# Designing a minibinder for a peptidase A2 domain

The target is a peptidase A2 domain-containing protein from Chamaesiphon polymorphus.

Target sequence: MTLPENERTVSWNPLYPVTLAKPLGTRIGLNGRQQNIYMVVDSGSEVSLIDRELGYLLGMTLLPEEIPRTGEGVGGEIQYVNRSLDLTIDGRAFKAPVAWLISDIAPAPLLLGREVVFDLFDIKFVQAEKRIEFEWRGEGDASETAA

The starting design is a minibinder of 94 residues: NRFLRRVNLEILEFVMEIQDLAEEPFASPGDAGALNDVIFDVRQAGKAARREAGQIIREEGGTPAAQRRVRQVKRDFQREARRILEDEIRRVRQ

The predicted pose of the binder on its target:
Amino acid sequence: MTLPENERTVSWNPLYPVTLAKPLGTRIGLNGRQQNIYMVVDSGSEVSLIDRELGYLLGMTLLPEEIPRTGEGVGGEIQYVNRSLDLTIDGRAFKAPVAWLISDIAPAPLLLGREVVFDLFDIKFVQAEKRIEFEWRGEGDASETAA
Amino acid sequence: NRFLRRVNLEILEFVMEIQDLAEEPFASPGDAGALNDVIFDVRQAGKAARREAGQIIREEGGTPAAQRRVRQVKRDFQREARRILEDEIRRVRQ
């Protein structure tokens, strides 16, 4: 028996709902909206990644003289710029860096990476039930009121 | 390329519309897998559509004929995305 050449393996993709917005206090004309979207929770990515179109929806623009950085991606080199976004996960709001892809070579996934996010949450992958649990740990690790 | 940018934005917006529509039919905890499957499949279809649209423009330029083909790619994706949602609703209800 031979397997089909185009066999699609049904895999659970660890998607989680995230609200993204430009940082508080930023003036934005028509593009200041929050965006609610599912992102892939990716412990293999150091920093969160958003594709070009999502950045446009959040009101990002590439500055005329801004020089994109080059990084490694699946299928070759990618170009990106660093941005800061307000993220909300399970009602917990915080600021995190994101890499905004400006490359048009291939559609990129929307990745929720380790920087900041994995410091603030314990993340449990419950693959048998096809779900992810986020547990907030930020306030337990930092006693801001002890000043 | 403003035309391709606009079409790609419309594709992404439709992905998010389907995600919003999928939350109510699969709201029960036992439906978490079905919700995940729909979101994943629609996202993959959107990525394939954006890839195809980009390839058409790279190979043929922004000619009126290429633009018509790219718009058809978007419409085909939208139809497929709706079918993915509808099929999964039927699967869970069986």

The site combines a target helix bearing Glu53, Leu54, Tyr56 and Leu57, strands bearing Leu15, Ile37 and Tyr38, and loops around Trp12, Asp51 and Pro107. The binder meets it with its first and second helices.

Every structure and verdict here comes from computation, and no affinity has been measured. Each mutant is made from, and compared with, the best design so far, called the incumbent. Swapped residues always belong to the binder.

## Ile39 to Phe and Phe40 to Tyr

On the second helix, Ile39 packs against target Leu15 and Tyr38, while Phe40 rests on target Asn13. Is there room for larger side chains?

The mutant is predicted to bind far worse and has no reliable placement. A ring at 39 may crowd its neighbours, or the added hydroxyl at 40 may fit poorly.

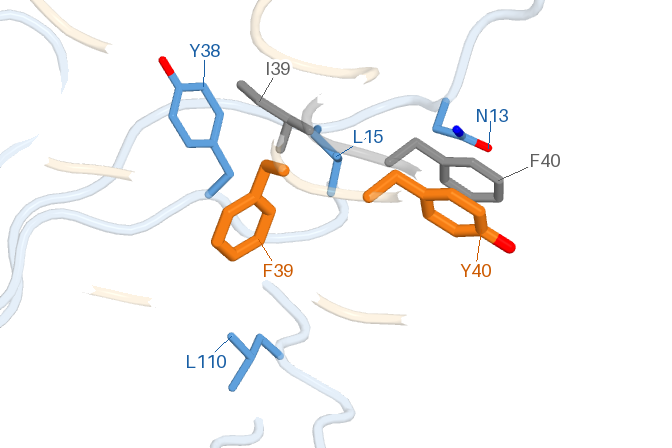
Ile39 to Phe and Phe40 to Tyr near target Asn13, Leu15 and Tyr38, with old side chains gray, new ones orange and target residues blue. The close-ups each come from a single predicted structure, whose polar contacts are dashed; the description keeps to bonds found in a majority of the models.

## Arg5 to Lys and Asn36 to Asp

Arg5, on the first helix, lies against target Tyr56. Asn36, on the second, touches target Trp12 and hydrogen-bonds to the backbone of Asn13. Can close relatives stand in?

Predicted binding is far worse, with no dependable pose. Aspartate cannot donate a hydrogen bond as asparagine can, and lysine lacks arginine's flat tip for lying on a ring. Either could matter.

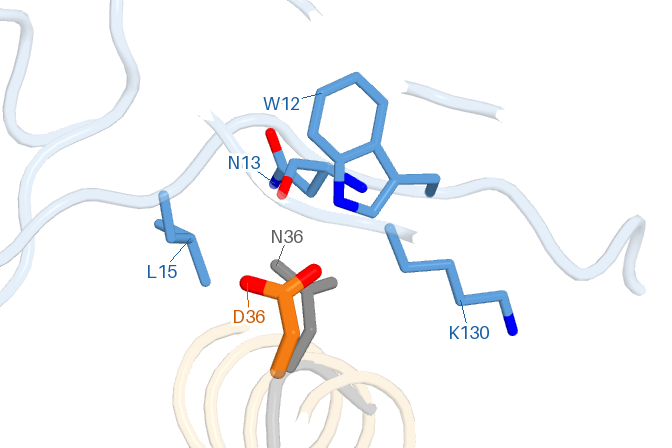
Asn36 to Asp, overlaid on the earlier pose near target Trp12 and Asn13.

## Arg58 to Ala

Arg58, farther along the second helix, only grazes target Asp104 and Ile105. What happens when it is trimmed?

The mutant is predicted to bind about as well, and the incumbent stays. Alanine makes no lasting contact, so the arginine probably contributed little.

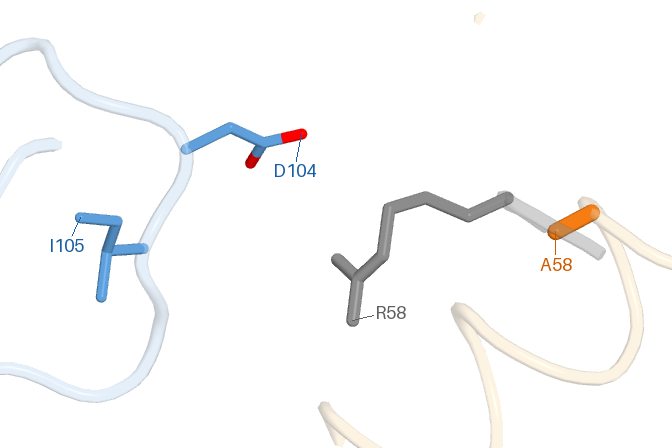
Arg58 to Ala beside target Asp104 and Ile105.

## Arg5 to Phe and Ile39 to Glu

Arg5 leans on target Tyr56, and Ile39 on target Leu15 and Tyr38. How do a ring and an acid fare in their places?

This pair is predicted to bind far worse, leaving the complex uncertain. Pressing a charge against a greasy patch at 39 is a plausible cost, though Phe5 may share the blame.

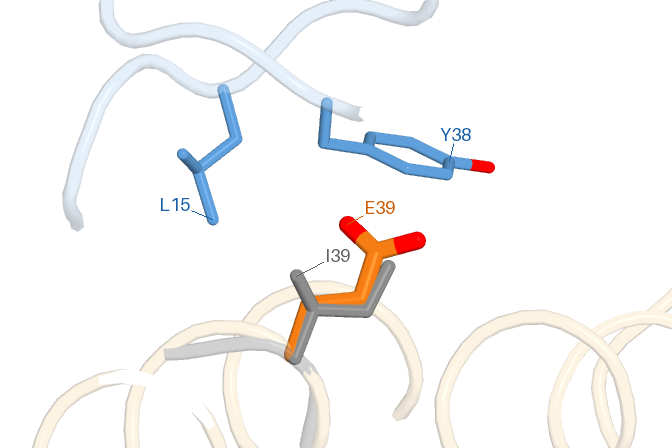
Ile39 to Glu, overlaid on the earlier pose near target Leu15 and Tyr38.

## Leu12 to Glu and Glu23 to Ile

On the first helix, Leu12 nestles against target Glu53, Leu54 and Leu57, and Glu23 hydrogen-bonds to target Tyr38. Can nonpolar and acidic character trade places?

The prediction is far worse binding, without a trustworthy pose. Glu12 would bring a charge among leucines and near another acid, while Ile23 cannot make the hydrogen bond.

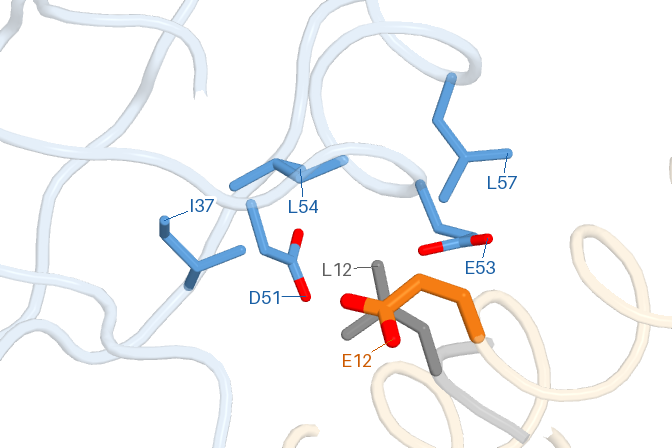
Leu12 to Glu near target Glu53, Leu54 and Leu57.

## Glu13 to Asp and Asn36 to Met

Glu13, on the first helix, touches target Leu57, and Asn36 engages target Trp12 and the Asn13 backbone. What do a shorter acid and a flexible nonpolar chain offer?

Together they are predicted to bind far worse, and no clear arrangement emerges. Methionine gives up the backbone hydrogen bond, and aspartate has less reach and suits helices less well.

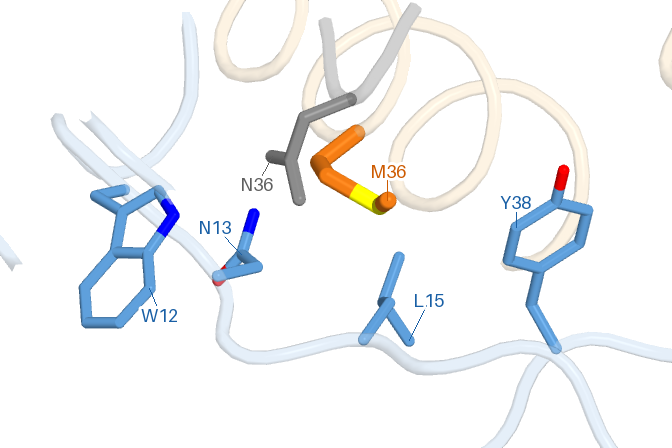
Asn36 to Met near target Trp12 and Asn13.

## Glu23 to Leu

Glu23 hydrogen-bonds to target Tyr38. Could leucine serve instead by packing on the ring?

The mutant is predicted to bind far worse and cannot be placed with confidence. Because this swap comes alone, it suggests that position 23 needs a polar partner for the tyrosine. That could also account for the earlier result with Ile23.

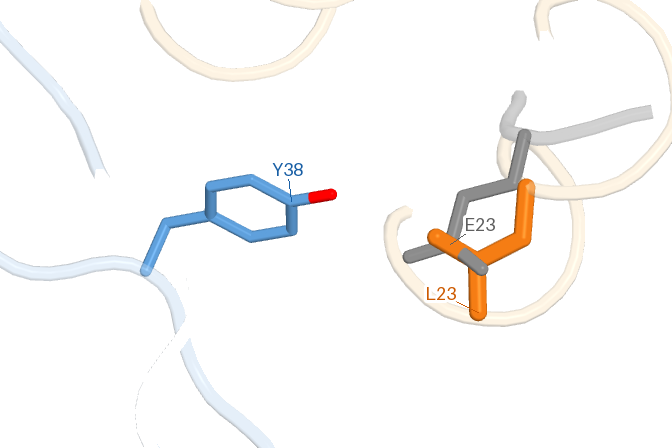
Glu23 to Leu beside target Tyr38.

## Glu13 to Leu and Lys47 to Glu

Glu13 rests on target Leu57, and Lys47, on the second helix, on target Pro107. What follows from removing one charge and reversing another?

Far worse binding is predicted, with no settled pose. Leucine seems a natural neighbour for Leu57, so suspicion falls on adding an acid to a helix that faces target Asp51 and Glu53. Neither swap is isolated, however.

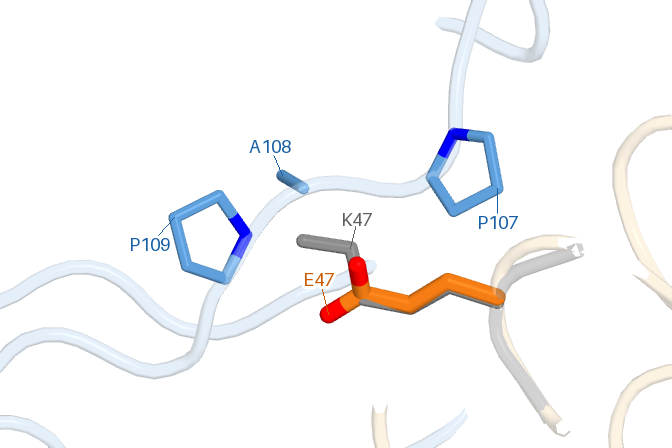
Lys47 to Glu, overlaid on the earlier pose near target Pro107, Ala108 and Pro109.

## Phe40 to Trp

Phe40 packs against target Asn13. Does a larger ring system suit this spot?

The mutant is predicted to bind better and becomes the incumbent. Trp40 keeps the Asn13 contact and also reaches target Leu15, so its broader face probably covers more nonpolar surface.

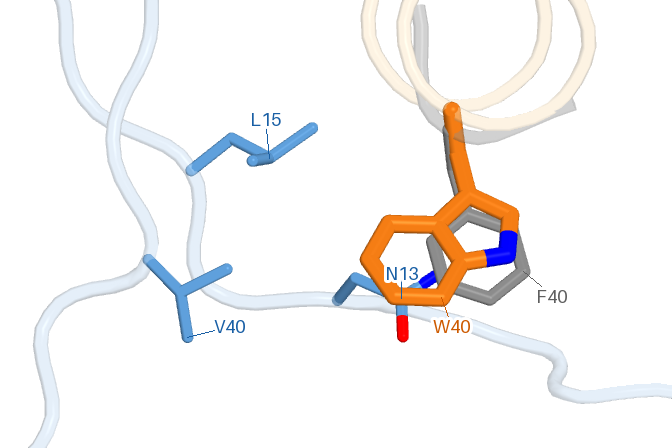
Phe40 to Trp near target Asn13, Leu15 and Val40.

## Trp40 to Leu

Trp40 spans target Asn13 and Leu15. Can a smaller hydrophobic residue do the job?

With leucine the design is predicted to bind worse, so tryptophan stays. Leu40 touches Asn13 but misses Leu15, and new packing of binder Glu23 on target Tyr38 does not compensate. Both phenylalanine and leucine fall short of Leu15, suggesting that reach matters.

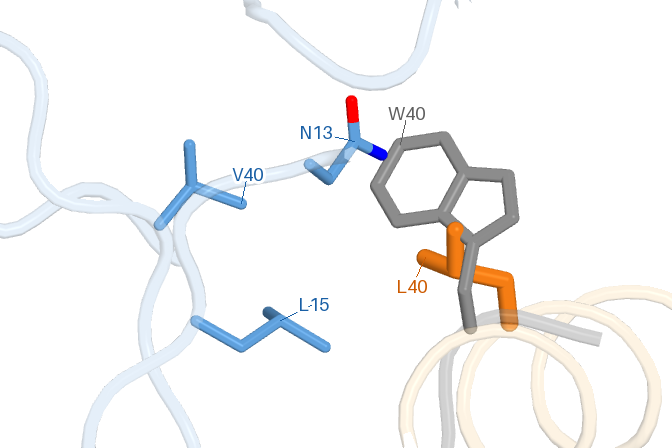
Trp40 to Leu near target Asn13, Leu15 and Val40.

## Asn8 to Leu and Gly54 to Ala

Asn8, on the first helix, touches target Glu53, while Gly54, on the second, has no lasting target contact. What does a little more hydrocarbon do?

Predicted binding is better, and both swaps are carried forward. Leu8 still packs on Glu53, Ala54 makes no steady contact, and binder Arg50 leaves target Pro107. These contacts do not explain the gain. Both new residues favor helices more than the old ones, so they may steady the binder.

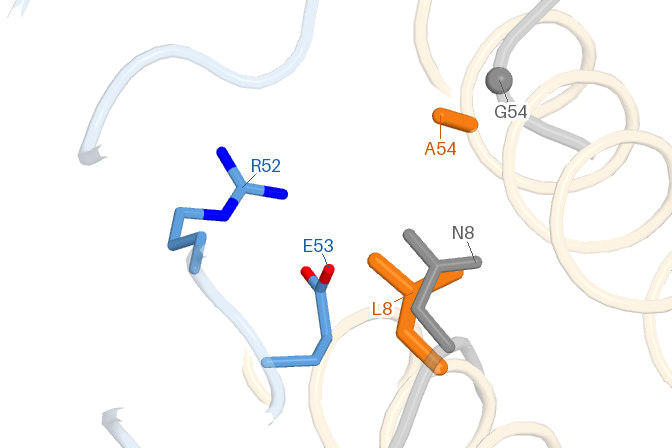
Asn8 to Leu and Gly54 to Ala, with target Arg52 and Glu53.

## Glu23 to Gln and Lys47 to Phe

Glu23 hydrogen-bonds to target Tyr38, and in this incumbent Lys47 hydrogen-bonds to the backbone of target Ala108. Can both charges go?

This mutant is predicted to bind better and takes over as incumbent. Gln23 keeps the bond to Tyr38, Phe47 packs on Pro107 and Ala108, and binder Arg43 now also touches target Leu110. Aromatic rings often sit well on proline, which may explain the gain, though the credit cannot be divided. Position 23 apparently needs hydrogen bonding more than charge.

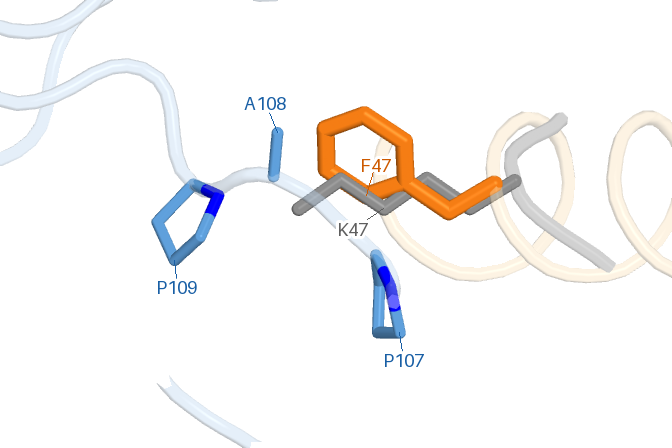
Lys47 to Phe near target Pro107, Ala108 and Pro109.

## Met16 to Asp and Asn36 to Ile

Met16, on the first helix, lies against target Gln35 and Ile37. Asn36 still touches target Trp12 and bonds to the Asn13 backbone. How do a short acid and a branched hydrocarbon compare?

They are predicted to bind far worse, with no credible pose. Asp16 likely forfeits nonpolar packing, and Ile36 cannot make the hydrogen bond.

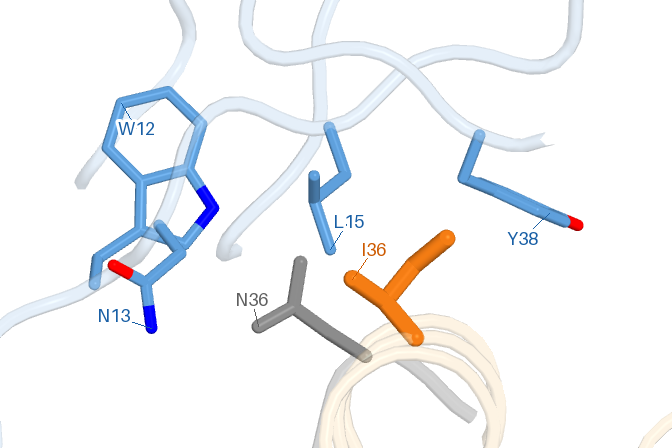
Asn36 to Ile near target Trp12 and Asn13.

## Leu8 to Glu and Arg43 to Lys

Leu8 packs on target Glu53. Arg43, on the second helix, hydrogen-bonds to the backbone of target Tyr38 and touches Leu110. Will the site accept an acid and a different base?

The mutant is predicted to bind far worse, and its position is unresolved. Glu8 may repel Glu53, while lysine may lack the reach and bonding geometry of arginine.

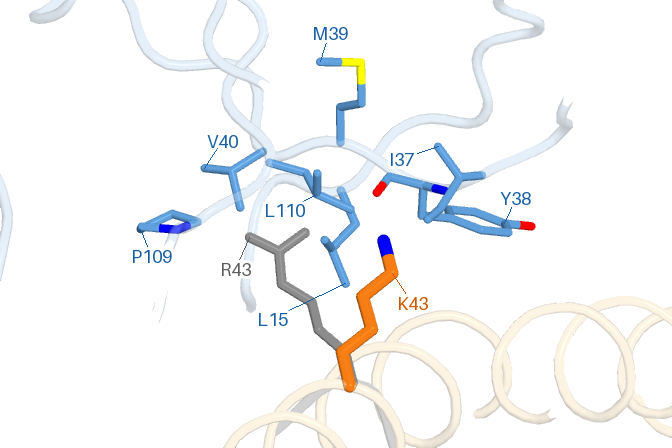
Arg43 to Lys, overlaid on the earlier pose near target Tyr38 and Leu110.

## Ile39 to Leu and Arg50 to Glu

Ile39 sits on target Leu15 and Tyr38. Arg50, on the second helix, forms salt bridges with target Asp51 and Glu53. What comes of an isomer and a charge reversal?

Binding is predicted to be far worse. Leu39 keeps the same partners, but Glu50 sits close to both acids, making repulsion the likelier cause. Binder Arg43 pairs with Asp51 and loses its hold on Tyr38 and Leu110, while binder Leu9 loses target Tyr56.

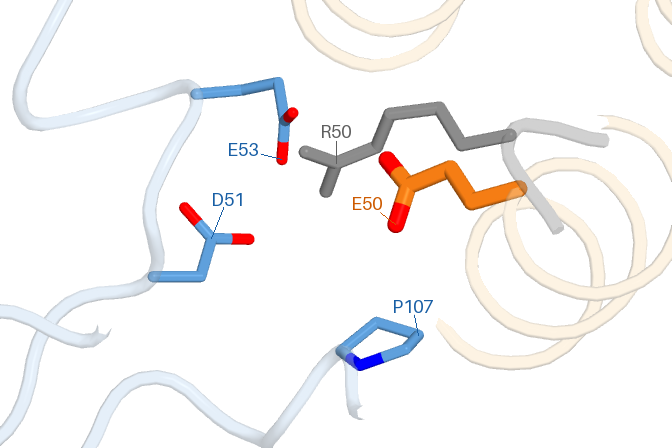
Arg50 to Glu near target Asp51 and Glu53.

## Arg43 to Ile and Phe47 to Trp

Arg43 engages the target's Tyr38 backbone and Leu110, and Phe47 covers target Pro107 and Ala108. Does a more hydrophobic pairing fit here?

The mutant is predicted to bind worse. Ile43 only brushes Leu15 and Tyr38. Trp47 packs on Pro107 and hydrogen-bonds to the Ala108 backbone, and binder Gln19 gains a bond to the Tyr38 backbone. Those additions may not repay the loss of arginine, although tryptophan's own effect is unknown.

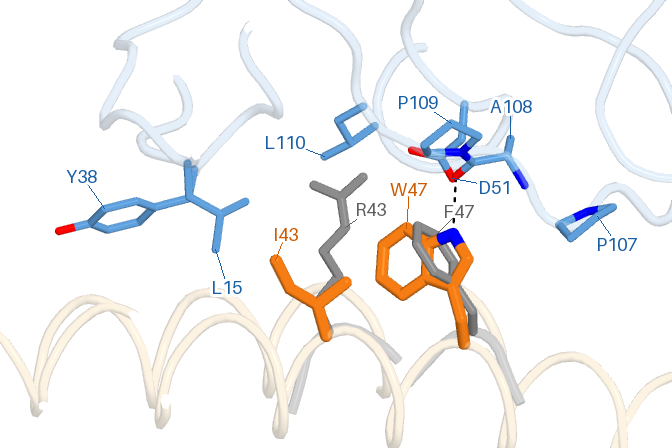
Arg43 to Ile and Phe47 to Trp near target Tyr38, Pro107, Ala108 and Leu110.

## Leu9 to Ile

Leu9, on the first helix, packs against target Glu53, Tyr56 and Leu57. Does the position of its branch matter?

Predicted binding is essentially unchanged, and the incumbent keeps leucine. Ile9 touches the same residues, suggesting that either shape supplies enough nonpolar bulk.

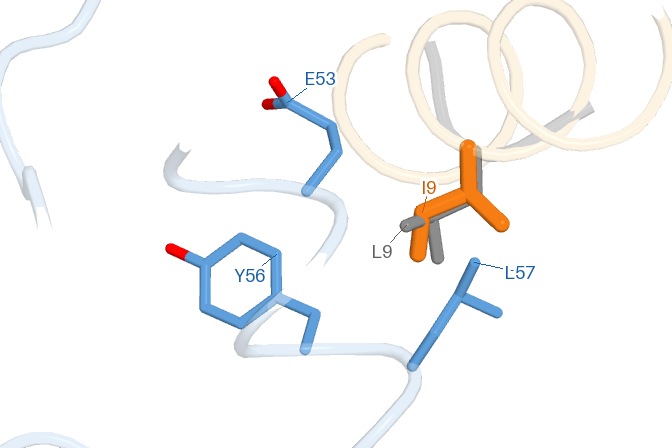
Leu9 to Ile near target Glu53, Tyr56 and Leu57.

## Ile39 to Val

Ile39 packs against target Leu15 and Tyr38. What does removing one carbon do?

The mutant is predicted to bind about equally well, so isoleucine remains. Val39 keeps both partners, though binder Arg50 no longer packs on target Glu53. A compact branched side chain seems sufficient.

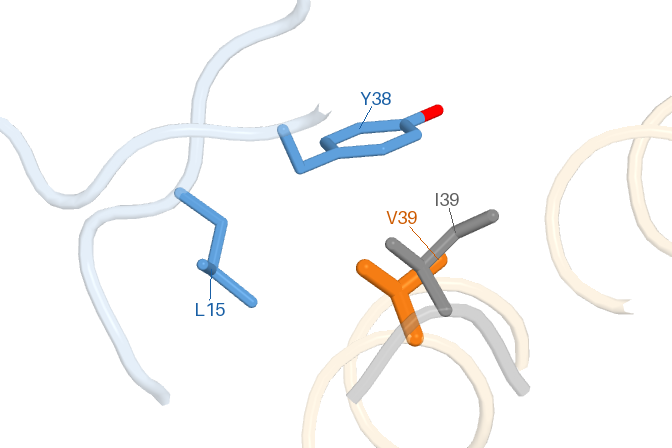
Ile39 to Val beside target Leu15 and Tyr38.

## The resulting design

The best design carries Asn8 to Leu, Glu23 to Gln, Phe40 to Trp, Lys47 to Phe and Gly54 to Ala. It is predicted to bind far better than the start, with a confidently modelled interface that also includes a salt bridge from binder Asp41 to target Arg8.

Final sequence: NRFLRRVLLEILEFVMEIQDLAQEPFASPGDAGALNDVIWDVRQAGFAARREAAQIIREEGGTPAAQRRVRQVKRDFQREARRILEDEIRRVRQ

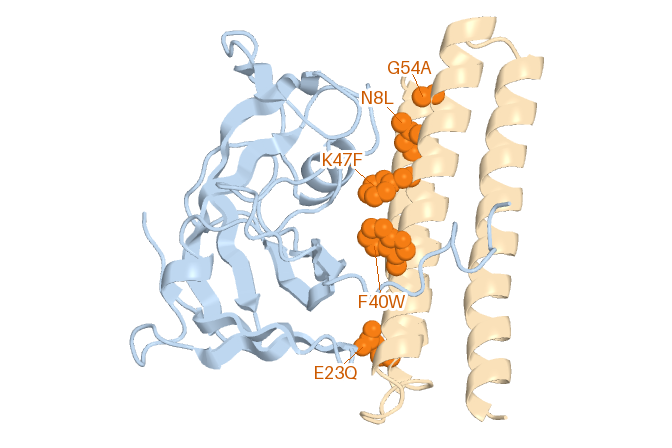
The final complex, with the target pale blue, the binder pale orange and side chains that differ from the start as orange spheres.

## What this target wants from a binder

Along the binder's first helix, the predictions favor nonpolar side chains at 8, 9 and 12 against the target helix, with leucine or isoleucine serving at 9, and methionine at 16 against target Ile37. Position 23 calls for a hydrogen-bonding partner for target Tyr38, such as glutamine or glutamate.

Along the second helix, they favor isoleucine or valine at 39 and tryptophan at 40 to cover target Leu15, and phenylalanine at 47 on target Pro107. Asn36 and Arg43 bond to the target backbone, and Arg50 pairs with target Asp51 and Glu53. Alanine at 54 may support the helix, while Arg58 appears dispensable.

The predictions argue against acids facing target Asp51 and Glu53, charges on the nonpolar patches, a purely nonpolar residue at 23, a smaller side chain at 40, and replacing Asn36 or Arg43. The evidence is firmest at 9, 23, 39, 40 and 58, where swaps were made alone, and the rest is inferred from contacts and paired swaps.